The target is a putative restriction endonuclease domain-containing protein from Bacillota, possibly a single domain of it. Its site combines a helical stretch rich in long, basic side chains with neighboring strands and loops that expose hydrophobic ones.

Target sequence: MEVQLDPKQLERWERIDGVIYDMTPSPSTEHQRIVGRLFRDISGYLKGKTCECFTAPFDVYLDGNKSGNYVQPDITVVCDPSKLRPHGCVGVPDMVVEVLSPATAYKDKTVKLRAYKAAGVREYWIVDPHHQIVEVYRLTDTNVFPTVHNKDETVTVSIFEGLDINLRDIF

Starting helical minibinder: DRFEELLSAFESALKEGDPRYRYYAHILLSAMFVNGPDAPDDEELNQLYRRVDRASFRGEPPLTPEDFKDIKRLFRRFARQ

In silico complex, binder last:
């Protein structure tokens, strides 16, 4: 269990099931490179479409209010424009991507996985730079079972027709 | 059943010394977290997951037949929720 933190003393933080998490101050170059490449491919596909994608820092209020679960995913995809407010996404995004670091891996694979499923996120990607793999969770399935992909694969984003991500271009 | 297939692959890989057992163990544990409402709060599952992650990530002690038994037992507990 995380130590109780005062968010007024933090530049960046998340709140999940009442627990405040201090965000890693600076991501590595490798982390930023992967986020940028994924964003390039996703945002390129979304050009001219209703859905938009965003990179952190970007506030997401999963419960539709500022008192509930609050996250800053590495990449957020929102297809309902009414959820986009001047200060972030108010409501459940359609897709979330988290790129792991050693400090966050446990949280991303456990606490956030549960929170995103409970909120109704449709697709959740956990990207592991160290092993060069992507775990894909289709969270709306009855029995969610992740698929795991290495860098030699091309992965279709299941909520979109025709968005294929060549993982060689990401890692 | 995909879970049973992965359990069988995990057991076989352990017996043969095939390092892919880490991959199978990781997927099995992740599936428990996503499908079991109490899984995030279960101390035993969390400790096992961290051990599997450490073994895969840092090359620390390999997983054992006891770890397979633990994973199988935990599946029965969380698959019934």
């Amino acid at each position: 269990m995380e130590v109780q933190l005062d968010p007024k003393q933090l530049e960046r933080w998340e709140r999940i099931d009442g627990v405040i998490y201090d965000m890693t101050p600076s991501p590595s170059t490798e982390h930023q490179r992967i986020v940028g490449r994924l964003f390039r491919d996703i945002s390129g596909y979304l050009k001219g479409k209703t859905c938009e994608c965003f990179t952190a820092p970007f506030d997401v209020y999963l419960d539709g209010n500022k008192s509930g679960n609050y996250v800053q995913p590495d990449i957020t995809v929102v297809c309902d424009p009414s959820k986009l407010r001047p200060h972030g996404c108010v409501g459940v995004p359609d897709m979330v991507v988290e790129v792991l670091s050693p400090a966050t891996a446990y949280k991303d694979k456990t606490v956030k996985l549960r929170a995103y499923k409970a909120a109704g996120v449709r697709e959740y990607w956990i990207v592991d730079p160290h092993h060069q793999i992507v775990e894909v969770y289709r969270l709306t399935d009855t029995n969610v079972f992740p698929t795991v992909h290495n860098k030699d694969e091309t992965v279709t984003v299941s909520i979109f027709e025709g968005l294929d991500i060549n993982l060689r271009d990401i890692f | 059943d995909r879970f049973e297939e992965l359990l069988s692959a995990f057991e076989s890989a352990l017996k043969e010394g095939d390092p892919r057992y880490r991959y199978y163990a990781h997927i099995l544990l992740s599936a428990m977290f996503v499908n079991g409402p109490d899984a995030p709060d279960d101390e035993e599952l969390n400790q096992l997951y961290r051990r599997v992650d450490r073994a895969s990530f840092r090359g620390e002690p390999p997983l054992t037949p006891e770890d397979f038994k633990d994973i199988k037992r935990l599946f029965r507990r969380f698959a019934r929720q």

Nothing here is measured in a lab: the structures are modelled, and each outcome is a computed judgment. Each design is compared with its parent, the best design so far.

## Design 1: Pro37→Glu

Q: Binder Pro37 sits in a loop and grazes target Arg114. Should I prioritize Pro37→Glu when choosing which binders to make?

A: No particular reason; predicted binding is about unchanged. Glutamate could pair with arginine, but Glu37 stays at the fringe of Arg114 and forms no salt bridge. The edit is dropped.

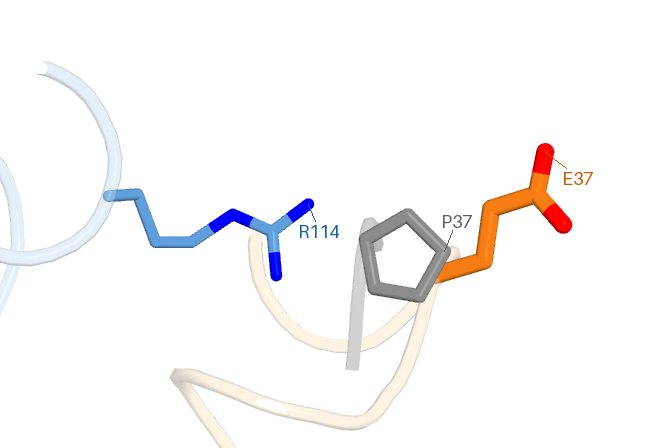
Pro37→Glu near target Arg114, with the old side chain gray, the new one orange and the target's residues blue. These views use one predicted model apiece and draw its polar contacts as dashes; only those that persist from model to model count as bonds in the text.

## Design 2: Val34→Ile

Q: Val34, in binder helix 2, rests against target Leu113, Lys117 and Val144, with a backbone hydrogen bond to Lys117. Is Val34→Ile worth synthesizing for tighter binding?

A: Probably not; modelled binding looks unchanged, so the parent stays. Isoleucine meets the same residues without the hydrogen bond, and its extra carbon seems to add little.

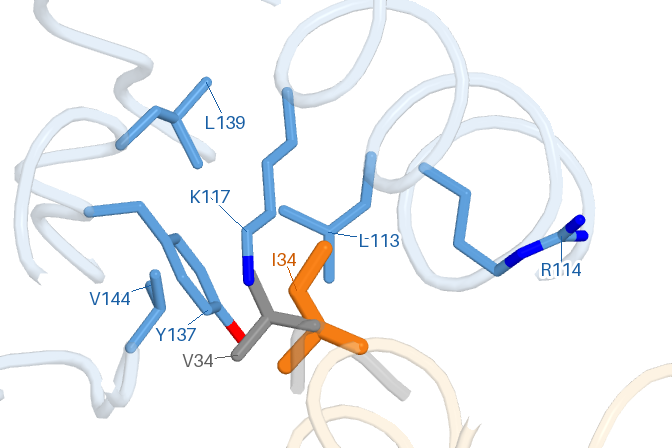
Val34→Ile among target Leu113, Lys117 and Val144.

## Design 3: Phe33→Tyr and Asp41→Glu

Q: Phe33, in binder helix 2, touches target Thr110, while the binder's loop residue Asp41 has no lasting contact. Is predicted binding lower or higher after Phe33→Tyr with Asp41→Glu?

A: Neither; it is essentially the same. Tyr33 keeps Thr110 and adds a backbone hydrogen bond to target Arg114, and Glu41 stays uninvolved. Both edits largely conserve the chemistry, and neither is kept.

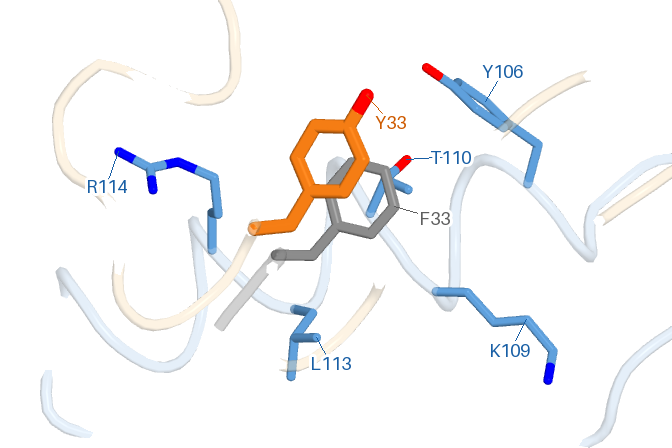
Phe33→Tyr beside target Thr110 and Arg114.

## Design 4: Leu6→Gln, Asp53→Phe and Arg58→Glu

Q: In the binder, Leu6 of helix 1 touches target Phe145, Asp53 of helix 3 forms a salt bridge with target Lys109, and loop residue Arg58 has no consistent target partner. Do Leu6→Gln, Asp53→Phe and Arg58→Glu together make the association less stable?

A: No, the predicted association becomes more stable, and this becomes the parent. Gln6 still meets Phe145, while Phe53 lies against target Ala105, Tyr106 and Lys109. Binder Phe57 now reaches target Lys109 and Asp128, though binder Asn46 loses its hydrogen bond to Tyr106. A ring covering nonpolar surface may outweigh a salt bridge, but no single edit can take the credit.

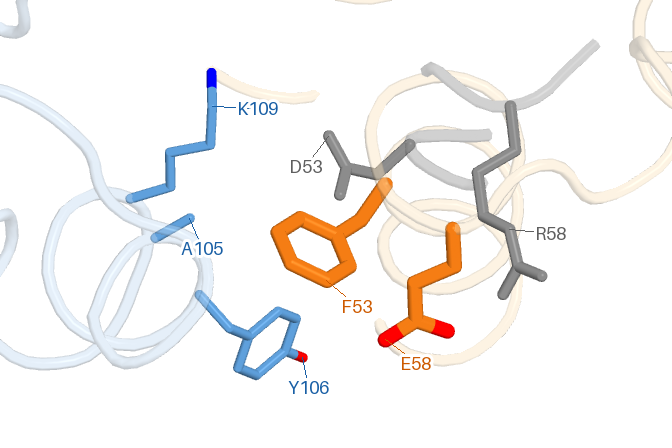
Asp53→Phe and Arg58→Glu, with target Ala105, Tyr106 and Lys109.

## Design 5: Ile27→Val

Q: Ile27, in binder helix 2, lies on target Pro146 and Val148. Is binding lost with Ile27→Val?

A: No, it is predicted to be preserved. Valine touches target Phe145 and Pro146, apparently trading one hydrophobic contact for another. The parent stays.

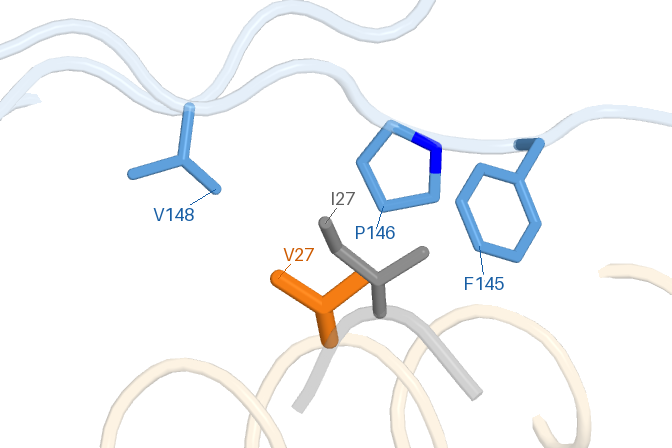
Ile27→Val by target Phe145, Pro146 and Val148.

## Design 6: Phe33→Tyr

Q: Binder Phe33 now touches target Thr110 and Arg114, and its backbone hydrogen-bonds to Arg114. Consider Phe33→Tyr alone. Does it raise, lower or preserve predicted binding?

A: It preserves it. The contacts are the same, suggesting that the hydroxyl adds little to the ring and backbone. The edit is not kept.

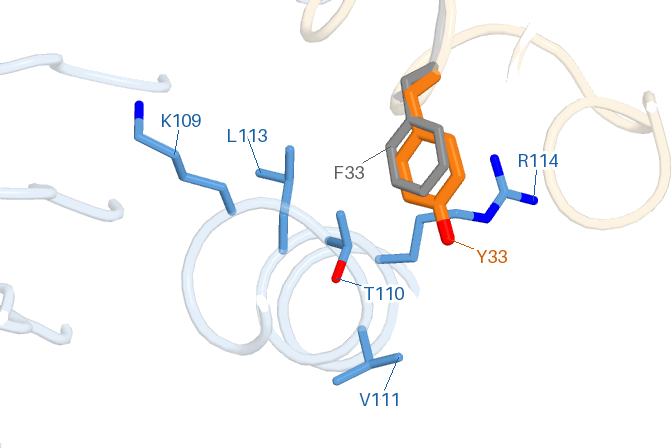
Phe33→Tyr with target Thr110, Val111 and Arg114.

## Design 7: Phe3→Ser

Q: Phe3, in binder helix 1, leans on target Phe145. Should I prioritize Phe3→Ser?

A: No, set it aside; predicted binding falls. Serine still touches Phe145, but a small polar side chain probably covers that ring poorly. Farther away, binder Phe33 and Gly36 lose backbone hydrogen bonds to target Arg114, and binder Asn35 leaves target Asn143.

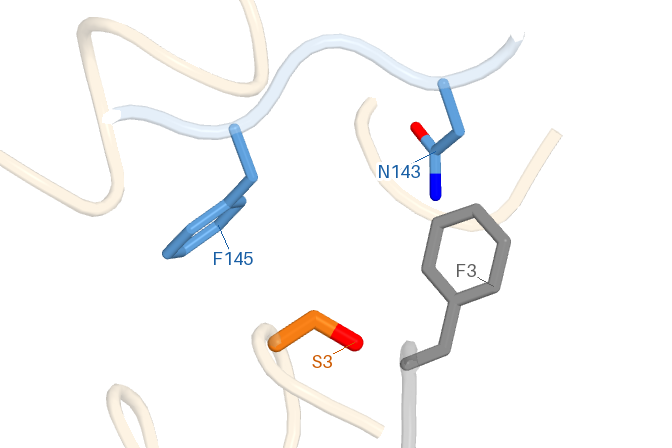
Phe3→Ser near target Asn143 and Phe145.

## Design 8: Ala31→Val

Q: Ala31, in binder helix 2, also touches target Phe145. Is Ala31→Val worth synthesizing if my goal is tighter binding?

A: Yes, likely; computed binding improves, and Val31 joins the parent. Its partner is still Phe145, while binder Ser30 loses contact with target Tyr137. The contacts alone don't explain the gain, though valine may fill the space beside the ring more snugly.

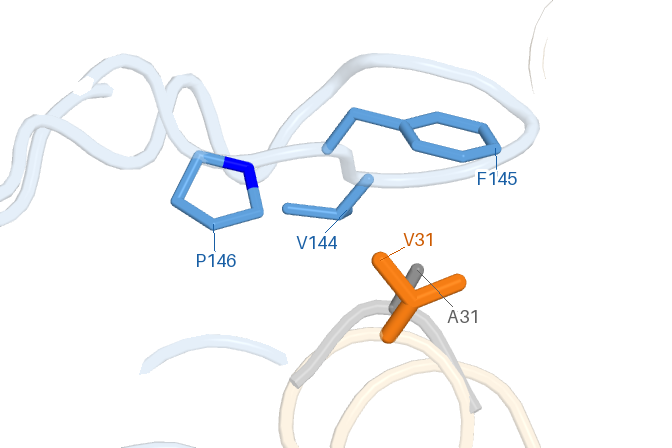
Ala31→Val beside target Val144, Phe145 and Pro146.

## Design 9: Pro40→Lys

Q: Pro40, in a binder loop, rests on target Arg114. Is predicted binding lower or higher after Pro40→Lys?

A: Far lower, so proline stays. The binder docks differently, with Lys40 forming a salt bridge to target Glu153. Losing proline's rigidity and bringing a positive charge toward Arg114 may both disfavor the earlier arrangement. A new salt bridge need not mean a better interface.

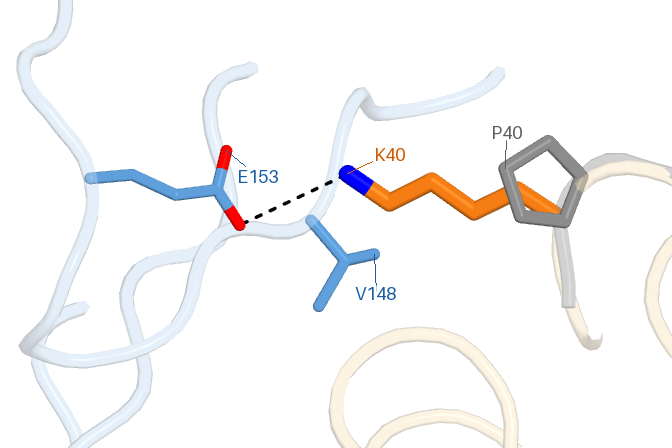
Pro40→Lys with target Val148 and Glu153, the old binder overlaid on the new pose.

## Design 10: Phe33→Leu

Q: Binder Phe33 still lies against target Thr110 and Arg114, with its backbone hydrogen bond to the latter. Does Phe33→Leu make the association less stable?

A: Yes, the modelled association weakens, and the edit is dropped. Leucine keeps only Thr110. Some contacts form elsewhere, but binder Val34 loses target Val144 and its hydrogen bond to target Lys117. Since tyrosine is tolerated here, a flat aromatic ring probably suits the surface along Arg114 better than a branched chain.

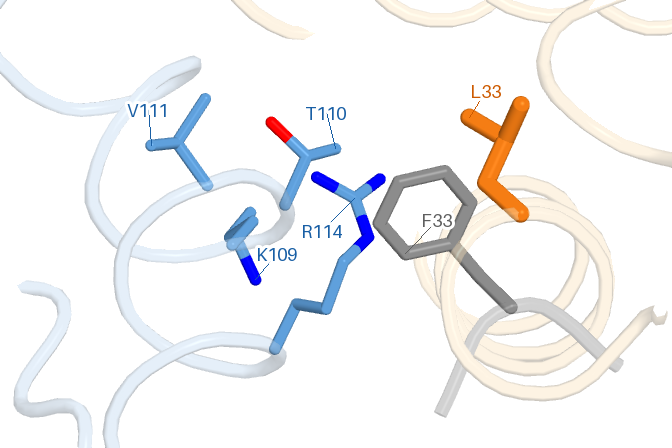
Phe33→Leu near target Thr110 and Arg114.

## Design 11: Phe3→Arg

Q: In this parent, binder Phe3 touches target Asn143 and Phe145. Is binding lost with Phe3→Arg?

A: Yes, predicted binding declines, so Phe3 stays. Arginine keeps only Phe145, and binder Ile27 loses target Val148. With small serine and long arginine both faring worse, the position seems to need hydrophobic or aromatic character beyond mere size.

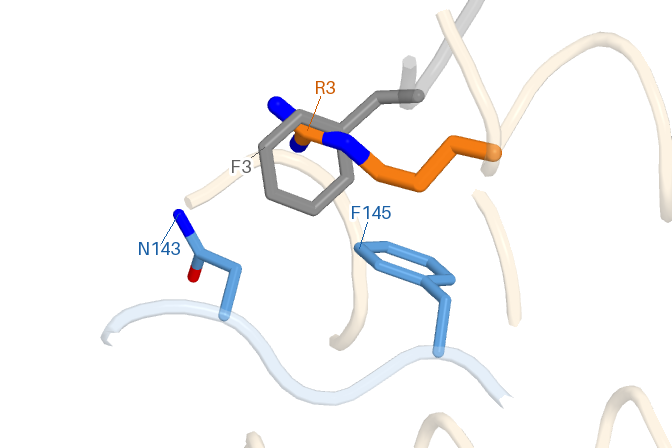
Phe3→Arg beside target Asn143 and Phe145.

## Design 12: Arg2→Ser, Ile27→Ala and Phe53→Asp

Q: Arg2, in binder helix 1, touches target Phe145. Binder Ile27 meets target Pro146 and Val148, and binder Phe53 covers target Ala105, Tyr106 and Lys109. Consider Arg2→Ser, Ile27→Ala and Phe53→Asp together. Do they raise, lower or preserve predicted binding?

A: They lower it sharply, and none is kept. Ser2 retains Phe145, but Ala27 keeps only Pro146, and Asp53 keeps only Tyr106 without regaining its salt bridge. Thinner hydrophobic packing on both sides of the site is a plausible cause, though each edit's share is unknown.

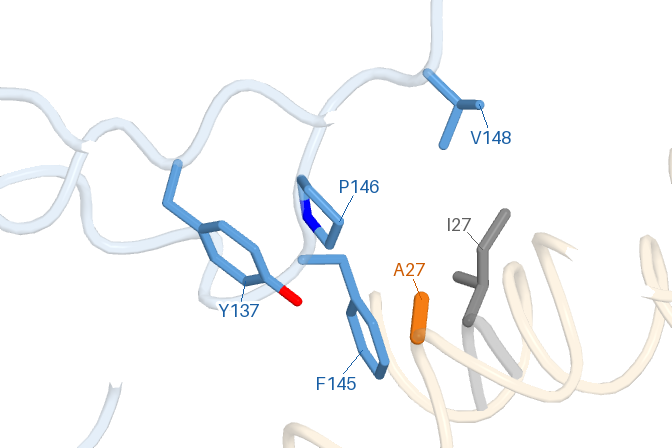
Ile27→Ala among target Tyr137, Phe145, Pro146 and Val148.

## Design 13: Tyr23→Arg and Val34→Ala

Q: In binder helix 2, Tyr23 touches target His131 and Ile133, while Val34 meets target Leu113, Lys117 and Val144. Should I prioritize Tyr23→Arg with Val34→Ala?

A: Yes; predicted binding rises greatly, and this becomes the parent. Arg23 keeps His131, and Ala34 touches target Leu113 and Arg114. Binder Ser30 gains a hydrogen bond to the backbone of target Lys109, and binder Val31 and Phe33 reach target Val111 or Val144, Val31 taking Val144. Some contacts go, including binder Asn35's hydrogen bond to the Val144 backbone. Alanine may let the helix settle closer, but bulkier isoleucine carries no clear cost in design 2, and the effect of Arg23 cannot be separated out.

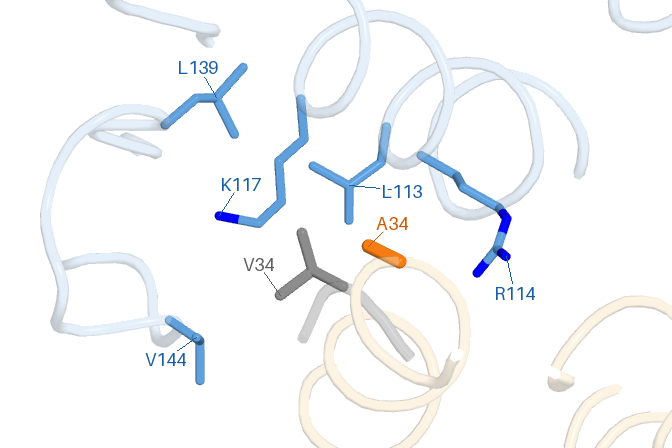
Val34→Ala among target Leu113, Arg114, Lys117 and Val144.

## Design 14: Phe33→Tyr

Q: Binder Phe33 now touches target Thr110, Val111 and Arg114. Is Phe33→Tyr worth synthesizing in this setting?

A: Probably not; expected binding looks unchanged, and the parent stays. Tyrosine keeps those contacts and the backbone hydrogen bond to Arg114, again suggesting that either ring serves.

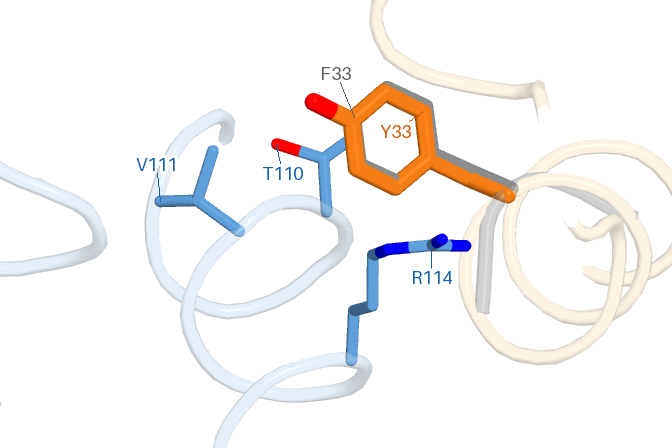
Phe33→Tyr against target Thr110, Val111 and Arg114.

## Design 15: Phe57→Tyr

Q: Phe57, in binder helix 3, contacts target Leu100, Lys109 and His131. Is predicted binding lower or higher after Phe57→Tyr?

A: Neither; it is about the same, so Phe57 stays. Tyrosine hydrogen-bonds to target Asp128 and reaches target His130, but leaves Leu100. The polar gain may simply offset the hydrophobic loss.

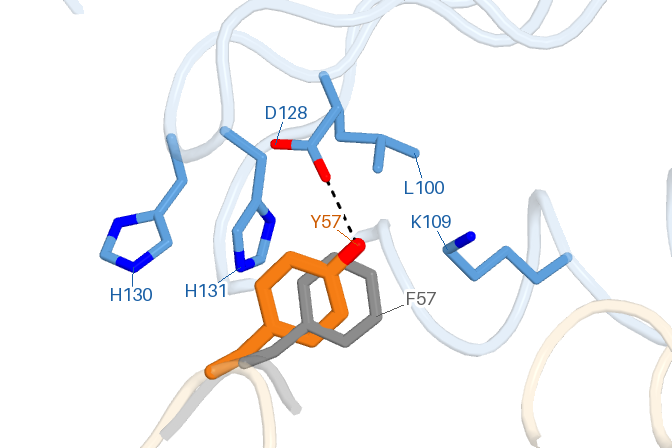
Phe57→Tyr with target Leu100, Lys109, Asp128, His130 and His131.

## What the predictions favor

The best overall is design 13, predicted to bind far better than the start. It carries Leu6→Gln, Tyr23→Arg, Ala31→Val, Val34→Ala, Asp53→Phe and Arg58→Glu.

Final sequence: DRFEEQLSAFESALKEGDPRYRRYAHILLSVMFANGPDAPDDEELNQLYRRVFRASFEGEPPLTPEDFKDIKRLFRRFARQ

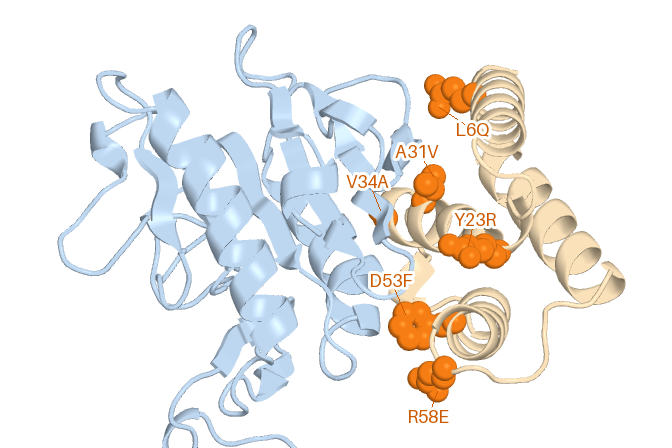
The final complex, with the target pale blue, the binder pale orange and side chains that differ from the start as orange spheres.

The predictions favor hydrophobic cover over target Val144, Phe145 and Pro146. Binder position 3 prefers phenylalanine to serine or arginine, 31 prefers valine to alanine, and 27 accepts isoleucine or valine. Binder Leu7, Phe10, Leu28 and Phe75 add to this patch but are untested.

Along the target's helix, they favor an aromatic ring at binder position 33 and proline at 40, both against target Arg114, and accept phenylalanine or tyrosine at 57. Binder Phe53 over target Tyr106, and a small Ala34 together with Arg23, belong to the favored designs, though their support comes only from combined edits.

They argue against polar replacements at binder position 3, leucine at 33, lysine at 40, and trimming positions 2, 27 and 53 together.